Reshaping an antibody Fv against Dictyostelium thioredoxin-5

The target was putative thioredoxin-5 from Dictyostelium, possibly just one domain of it: MYKEPKNESEYEAELKNAPVAVVYLTATWCGPCRAIAPVFTNISNAPENSKITFFKVDVDALKKLPVCESLQGVPTFIAYRNGEEQERFSGANKVALENMVKKLL

The starting Fv, numbered sequentially along each chain, was: VH: EVQLQQSGTVLARPGTSVKMSCKASGYDIAKYYHHWVKQRPGQGLEWIGSIYILQGRLNYKQKFKGKAKLTAVTSASTAYMEVNSLTNEDSAVYYCTRMFFRHDNSYWGQGTLVTVSA VL: DIQMTQTTSSLSASLGDRVTIGCRASQDTIGAVNWYQQKPDGAVRLLIYYARNLASGVPSRFSGSGSGTHFSLTISNLEQEDIGTYFCHQSLSGPLTFGSGTKLEIK

All structures and binding effects here are model predictions, not experimental findings.

The first candidate combined VH Y33P, VH F101M and VL Y50G, and it was predicted to bind more loosely than the starting Fv, the initial parent sequence. VH Tyr33 had rested on target Gln72, VH Phe101 on target Leu71, Gln72 and Gly73, and VL Tyr50 on target Trp29, Cys30 and Pro32, with a hydrogen bond to the Val74 backbone. With these rings gone, no reliable pose emerged, and the blame could not be divided.

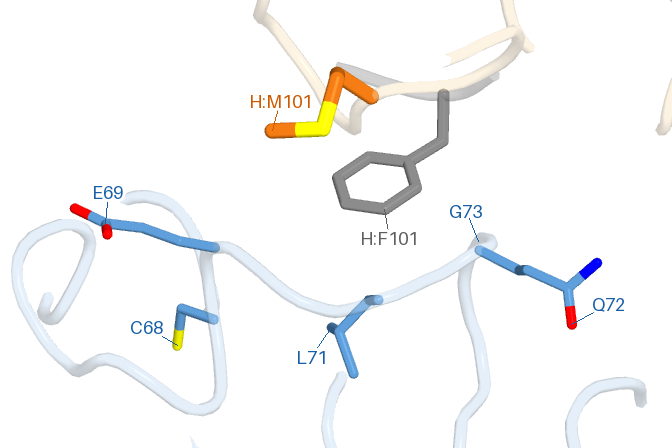
VH F101M, overlaid on the parent pose near target Leu71, Gln72 and Gly73, with the old side chain gray, the new one orange and target residues blue. Only one of the repeated predictions is pictured each time, with dashes for its possible hydrogen bonds; a bond that most other predictions lack is treated as absent in the text.

With VH F100G and VL I30L, predicted binding improved greatly. In CDR-H3, Phe100 had leaned on target Gln72, whereas glycine only grazed Leu71 and Gln72. In CDR-L1, the contact moved along a target helix, from Pro32 and Ala35 with isoleucine to Gly31 and Pro32 with leucine. VH Leu54 also reached target Glu85, while VL Tyr50 left Cys30 and Pro32 and VH Arg102 left Trp29. The Fv may have settled differently, though neither replacement could be credited alone. This became the parent sequence.

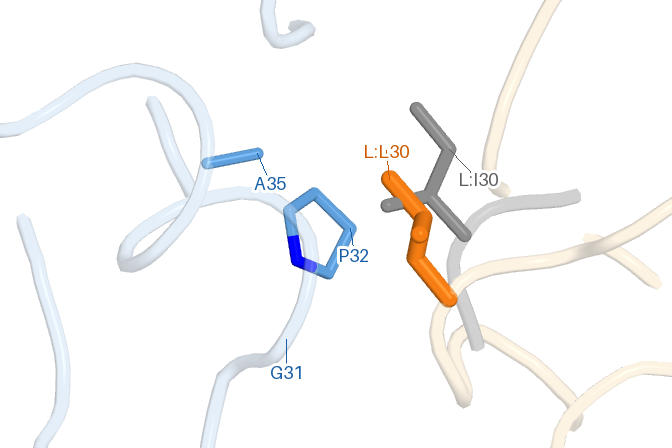
VL I30L beside target Gly31, Pro32 and Ala35.

Swapped into that parent, VL L30Y severely impaired predicted binding. Leucine had fitted against target Gly31 and Pro32, and with tyrosine the complex could not be placed with confidence. The ring was probably too bulky for so close an approach to the helix, and leucine stayed.

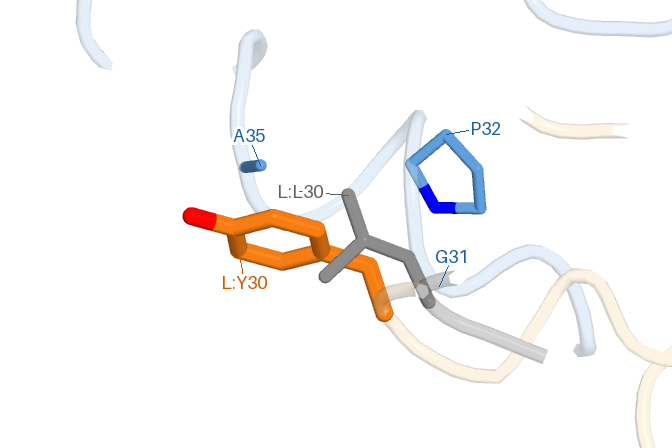
VL L30Y beside target Gly31, Pro32 and Ala35.

The modelled affinity of the VH L54N candidate was far lower than the parent's. Leu54, in CDR-H2, had lain against Glu85 on a target strand, but asparagine found no lasting partner. VH Gln55 also lost target Glu87 and VL Asn53 lost Trp29, although VH His103 gained Lys63. Leucine was kept, and likely suited the site by covering the nonpolar stem of the glutamate.

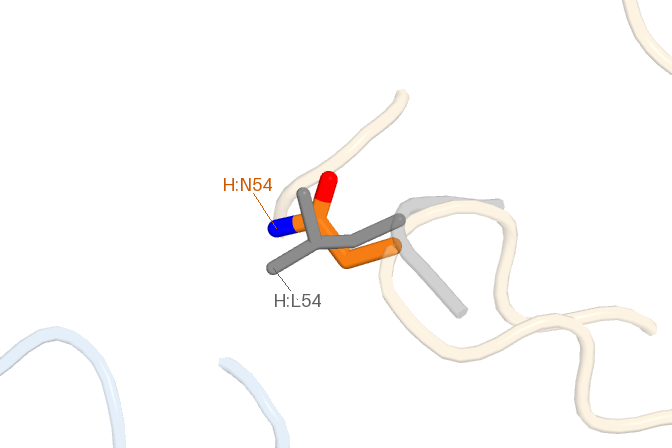
VH L54N, with the parent overlaid on the new pose and no target residue near enough to draw.

A candidate carrying VH F101R, VH D104Y and VL L30I was expected to bind much more weakly and was dropped. Its pose was uncertain. In the parent, VH Phe101 nestled among target Trp29, Val59, Leu71, Gln72 and Gly73, a largely nonpolar patch that would plausibly resist a charge. However, the candidate also put a ring near target Glu69 and undid the leucine at Gly31 and Pro32.

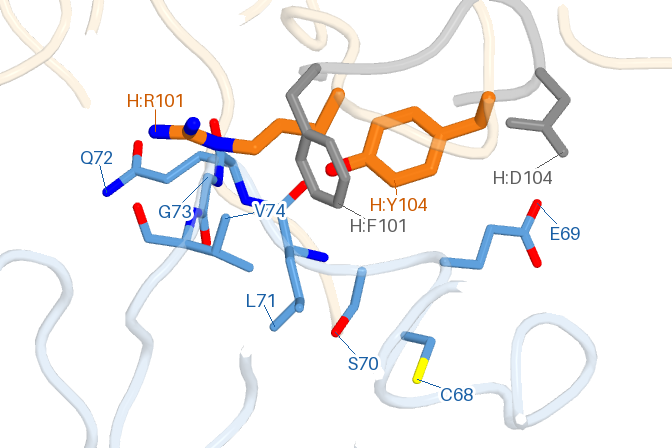
VH F101R and D104Y, overlaid on the parent pose near target Glu69, Leu71, Gln72 and Gly73.

Next came VH Y32H, R98M and F101G, which gave a looser predicted binder and were not retained. His32 touched target Ser70 as tyrosine had, and neither residue at VH 98 held a steady contact. The clearest change was at VH 101, where glycine merely brushed target Ser70 and Leu71, so the vacated nonpolar patch was the likeliest cause.

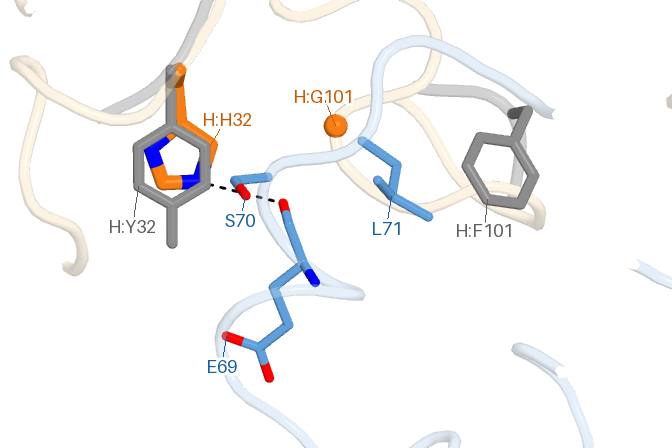
VH F101G and Y32H near target Glu69, Ser70 and Leu71, with the parent overlaid on the new pose.

With VH F101W, VL A32D and VL L92I, predicted binding deteriorated sharply, and the parent stood. No dependable pose was found. Tryptophan may have overfilled the phenylalanine site, but VL Ala32 and Leu92 both bordered target Pro32, where a new charge or altered branching could also have hurt.

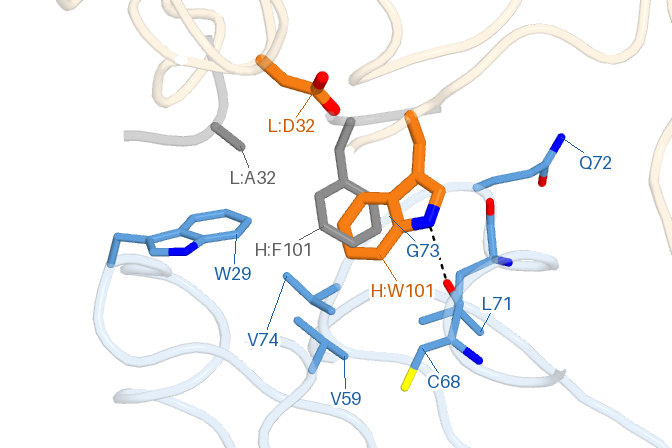
VH F101W and VL A32D, with target Trp29, Val59, Leu71, Gln72 and Gly73.

On its own, VH D104N boosted predicted binding and was carried forward. Both side chains only skimmed target Glu69. Asparagine has nearly the shape of aspartate without the negative charge, so relief of repulsion from that glutamate was a reasonable explanation.

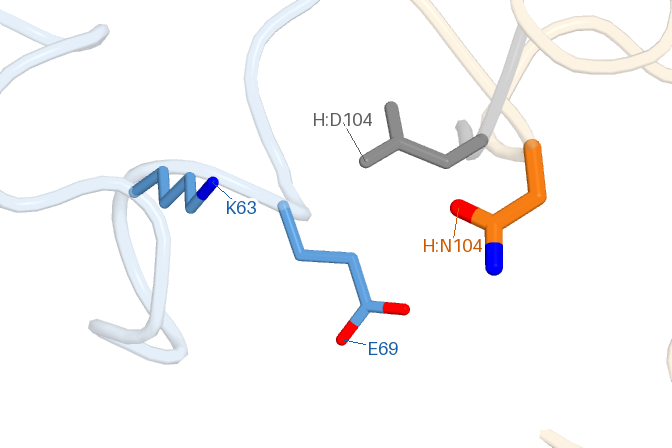
VH D104N near target Lys63 and Glu69.

The computed affinity of the VH D28S candidate was higher than the parent's, and it became the new parent sequence. Neither residue at this CDR-H1 position kept hold of the target, so contacts did not explain the gain. Shedding negative charge may have helped at a distance.

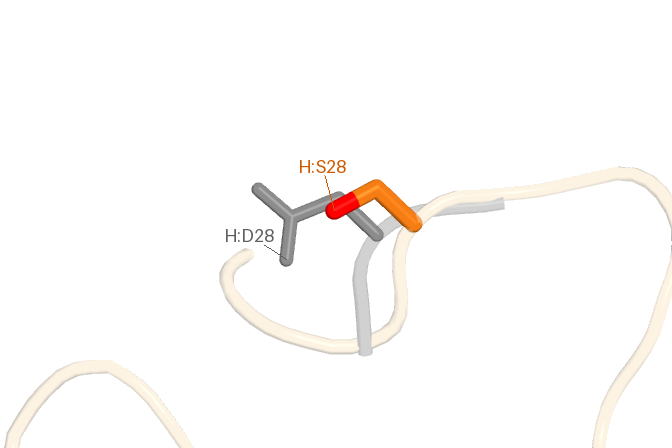
VH D28S, with no target residue close enough to show.

The pairing of VH Y52R and VL A32S was expected to bind far more weakly and was set aside. VH Tyr52 had both stacked against and hydrogen-bonded to target Glu85 and Arg88. Arginine formed a salt bridge with Glu85 but brought its positive charge close to Arg88. VL Ser32 grazed target Pro32 as alanine had, and VH Gln55 picked up Gln86. A neutral tyrosine apparently served the oppositely charged pair better.

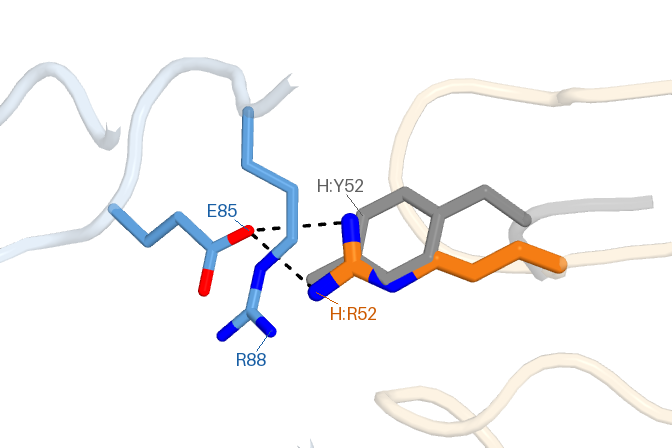
VH Y52R beside target Glu85 and Arg88.

Testing VH Y32H with VH Y52V produced a much looser predicted binder, leaving the parent unchanged. His32 hardly reached target Ser70, and Val52 lost the hold on Glu85 and Arg88, probably being too short and having no hydroxyl. A new contact between VH Lys31 and target Glu85 did not make up for this.

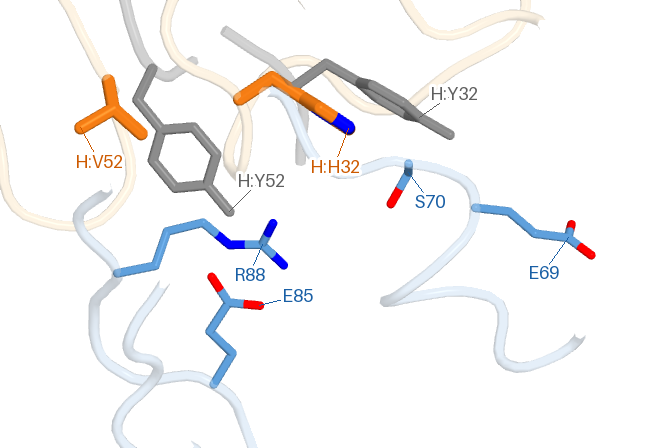
VH Y32H and Y52V, with target Glu69, Ser70, Glu85 and Arg88.

With VH Y32F, VH L58T and VL G94D, modelled binding improved, and all three entered the parent sequence. Phe32 still rested on target Ser70, suggesting that the tyrosine hydroxyl was dispensable. The other two positions had no stable target contact before or after, while VH Arg102 gained packing against target Val59. The source of the benefit remained unclear.

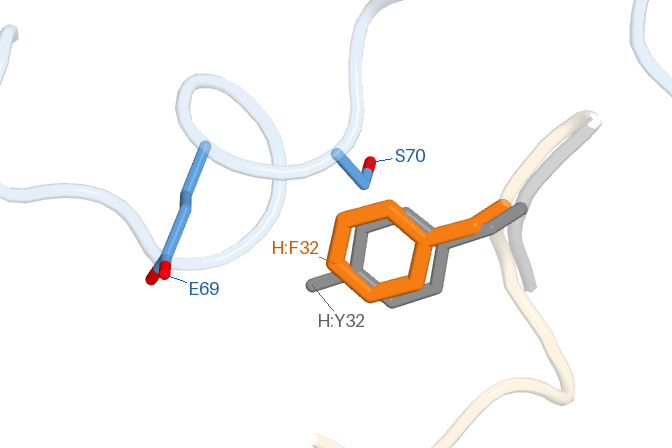
VH Y32F beside target Glu69 and Ser70.

Introducing VH Q55L left predicted binding about the same. Leucine added target Gln86 to glutamine's contact with Glu87, and VH Arg102 regained Trp29. Extra nonpolar surface on this polar stretch seemed to bring little, and glutamine stayed.

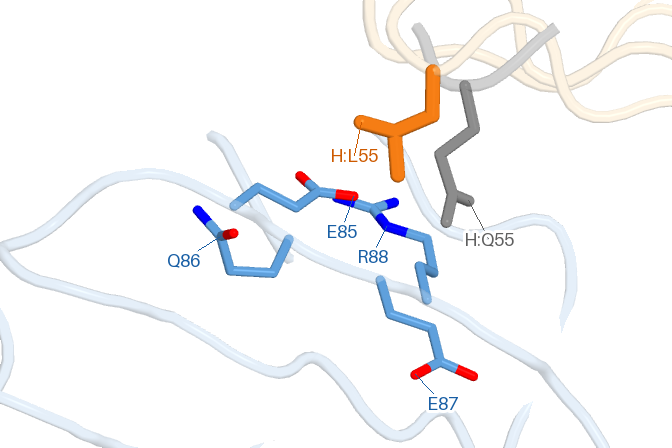
VH Q55L along target Glu85 to Arg88.

The modelled affinity of the VL T29I candidate was essentially the parent's. Both side chains made only glancing contact with target Pro32, so this position was probably too peripheral to reward hydrophobicity. Threonine remained.

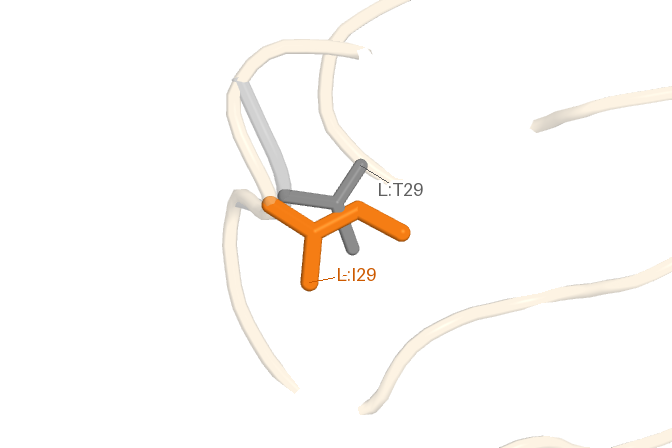
VL T29I, with no target residue within drawing range.

A candidate with VH R57S, VH R98A and VL Y50V was expected to bind far more weakly and was discarded. Its placement was unreliable. VH Arg57 had hydrogen-bonded to the backbone of target Arg88, and VH Arg98 had skirted Glu69. VL Tyr50 had packed against target Trp29 and Val74 and bonded to the latter's backbone. The shorter side chains presumably could not supply these interactions, though their separate costs were unknown.

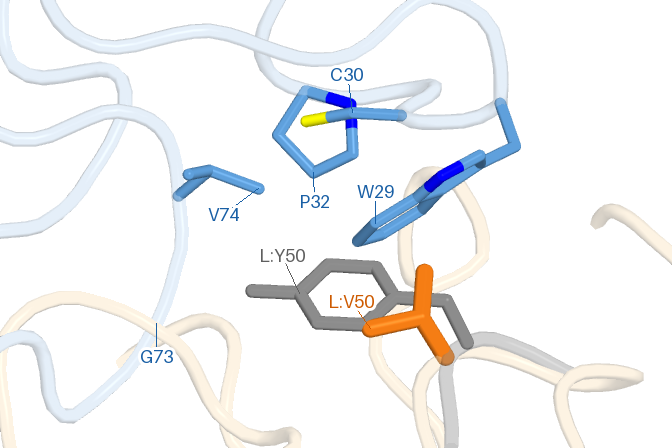
VL Y50V, overlaid on the parent pose near target Trp29, Pro32 and Val74.

Then came VH G100L, giving a predicted binder about as tight as the parent. Where glycine had scarcely met the target, leucine pressed on Ser70 and Leu71, but neighboring VH Phe101 lost target Val59. The changes may have cancelled, showing that this site could accept some bulk. Glycine was kept.

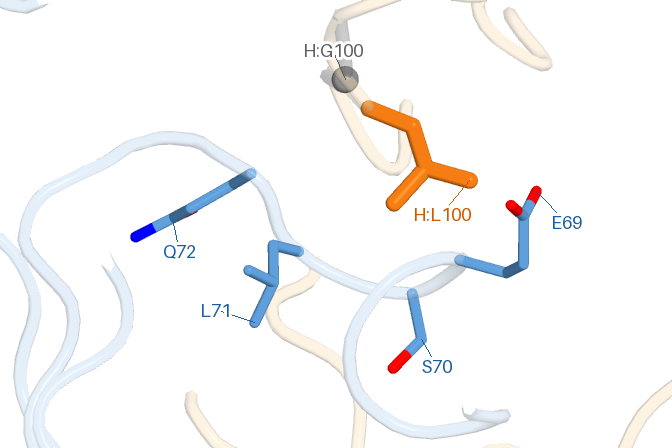
VH G100L beside target Glu69 to Gln72.

With VH Q55L and G100V together, predicted binding declined, and neither was adopted. Leu55 again touched target Gln86 and Glu87, while Val100 only brushed Glu69 through Gln72, and VH Phe101 traded target Val59 for Val74. Since Q55L alone had been neutral, valine was the likelier cause, perhaps disturbing the loop without leucine's compensating packing.

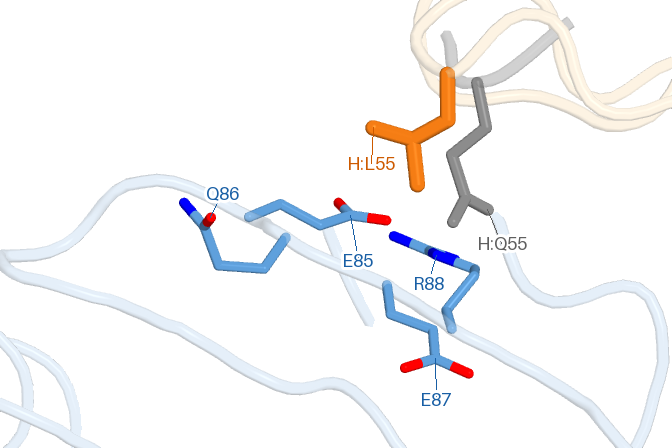
VH Q55L along target Glu85 to Arg88, in the candidate that also carried G100V.

Combining VH Y52S and Q55V greatly impaired predicted binding, so the parent was retained. Ser52 had a hydroxyl but evidently lacked the reach to engage target Glu85 and Arg88, and Val55 moved from Glu87 to Arg88. VH Phe101 and Arg102 both lost target Val59, while Phe101 gained Val74 and VL Tyr50 gained Cys30. As before, the loss of Tyr52 was the main suspect.

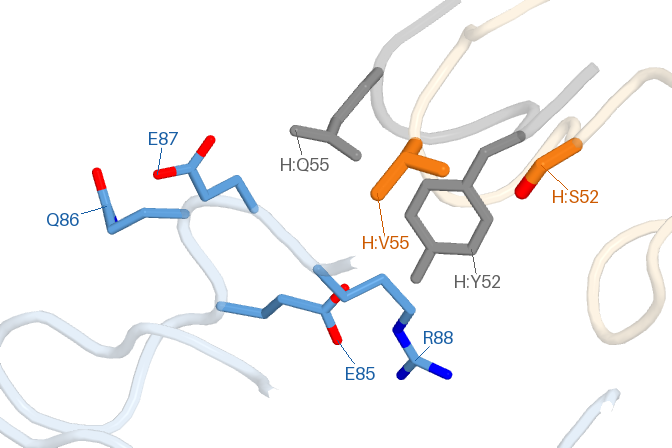
VH Q55V and Y52S along target Glu85 to Arg88.

The best design therefore carried VH D28S, Y32F, L58T, F100G and D104N with VL I30L and G94D. It had a confidently modelled interface and was predicted to bind far better than the starting Fv.

Its sequence was: VH: EVQLQQSGTVLARPGTSVKMSCKASGYSIAKFYHHWVKQRPGQGLEWIGSIYILQGRTNYKQKFKGKAKLTAVTSASTAYMEVNSLTNEDSAVYYCTRMGFRHNNSYWGQGTLVTVSA VL: DIQMTQTTSSLSASLGDRVTIGCRASQDTLGAVNWYQQKPDGAVRLLIYYARNLASGVPSRFSGSGSGTHFSLTISNLEQEDIGTYFCHQSLSDPLTFGSGTKLEIK

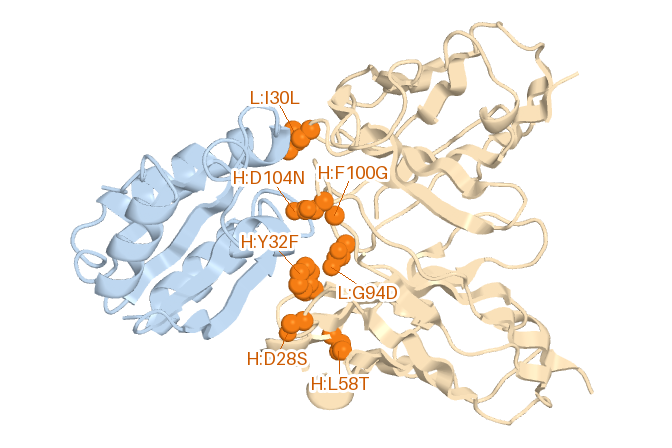
The whole final complex, with the target pale blue, the Fv pale orange and side chains that differ from the start as orange spheres.

Overall, the predictions favored aromatic side chains on the target's loops: VH Phe101 in the patch around Trp29, Val59 and Leu71 to Gly73, and VL Tyr50 against Trp29 and Val74. Every candidate that replaced either fared worse, though always alongside other replacements. VH Tyr33 and His35 held target Gln72, and VL Tyr49 and Asn53 flanked Trp29. On the target strand, the models preferred VH Tyr52 spanning Glu85 and Arg88 and the nonpolar VH Leu54 beside it, with VH Arg57 bonding to the backbone. At target Gly31 and Pro32, they favored leucine at VL 30, and near target Glu69, a neutral amide at VH 104.

The predictions argued against a bulky ring at VL 30, a short or positively charged side chain at VH 52, asparagine at VH 54, an acid facing target Glu69, and probably valine at VH 100. Added hydrophobicity at VH 55 or VL 29 brought no predicted gain.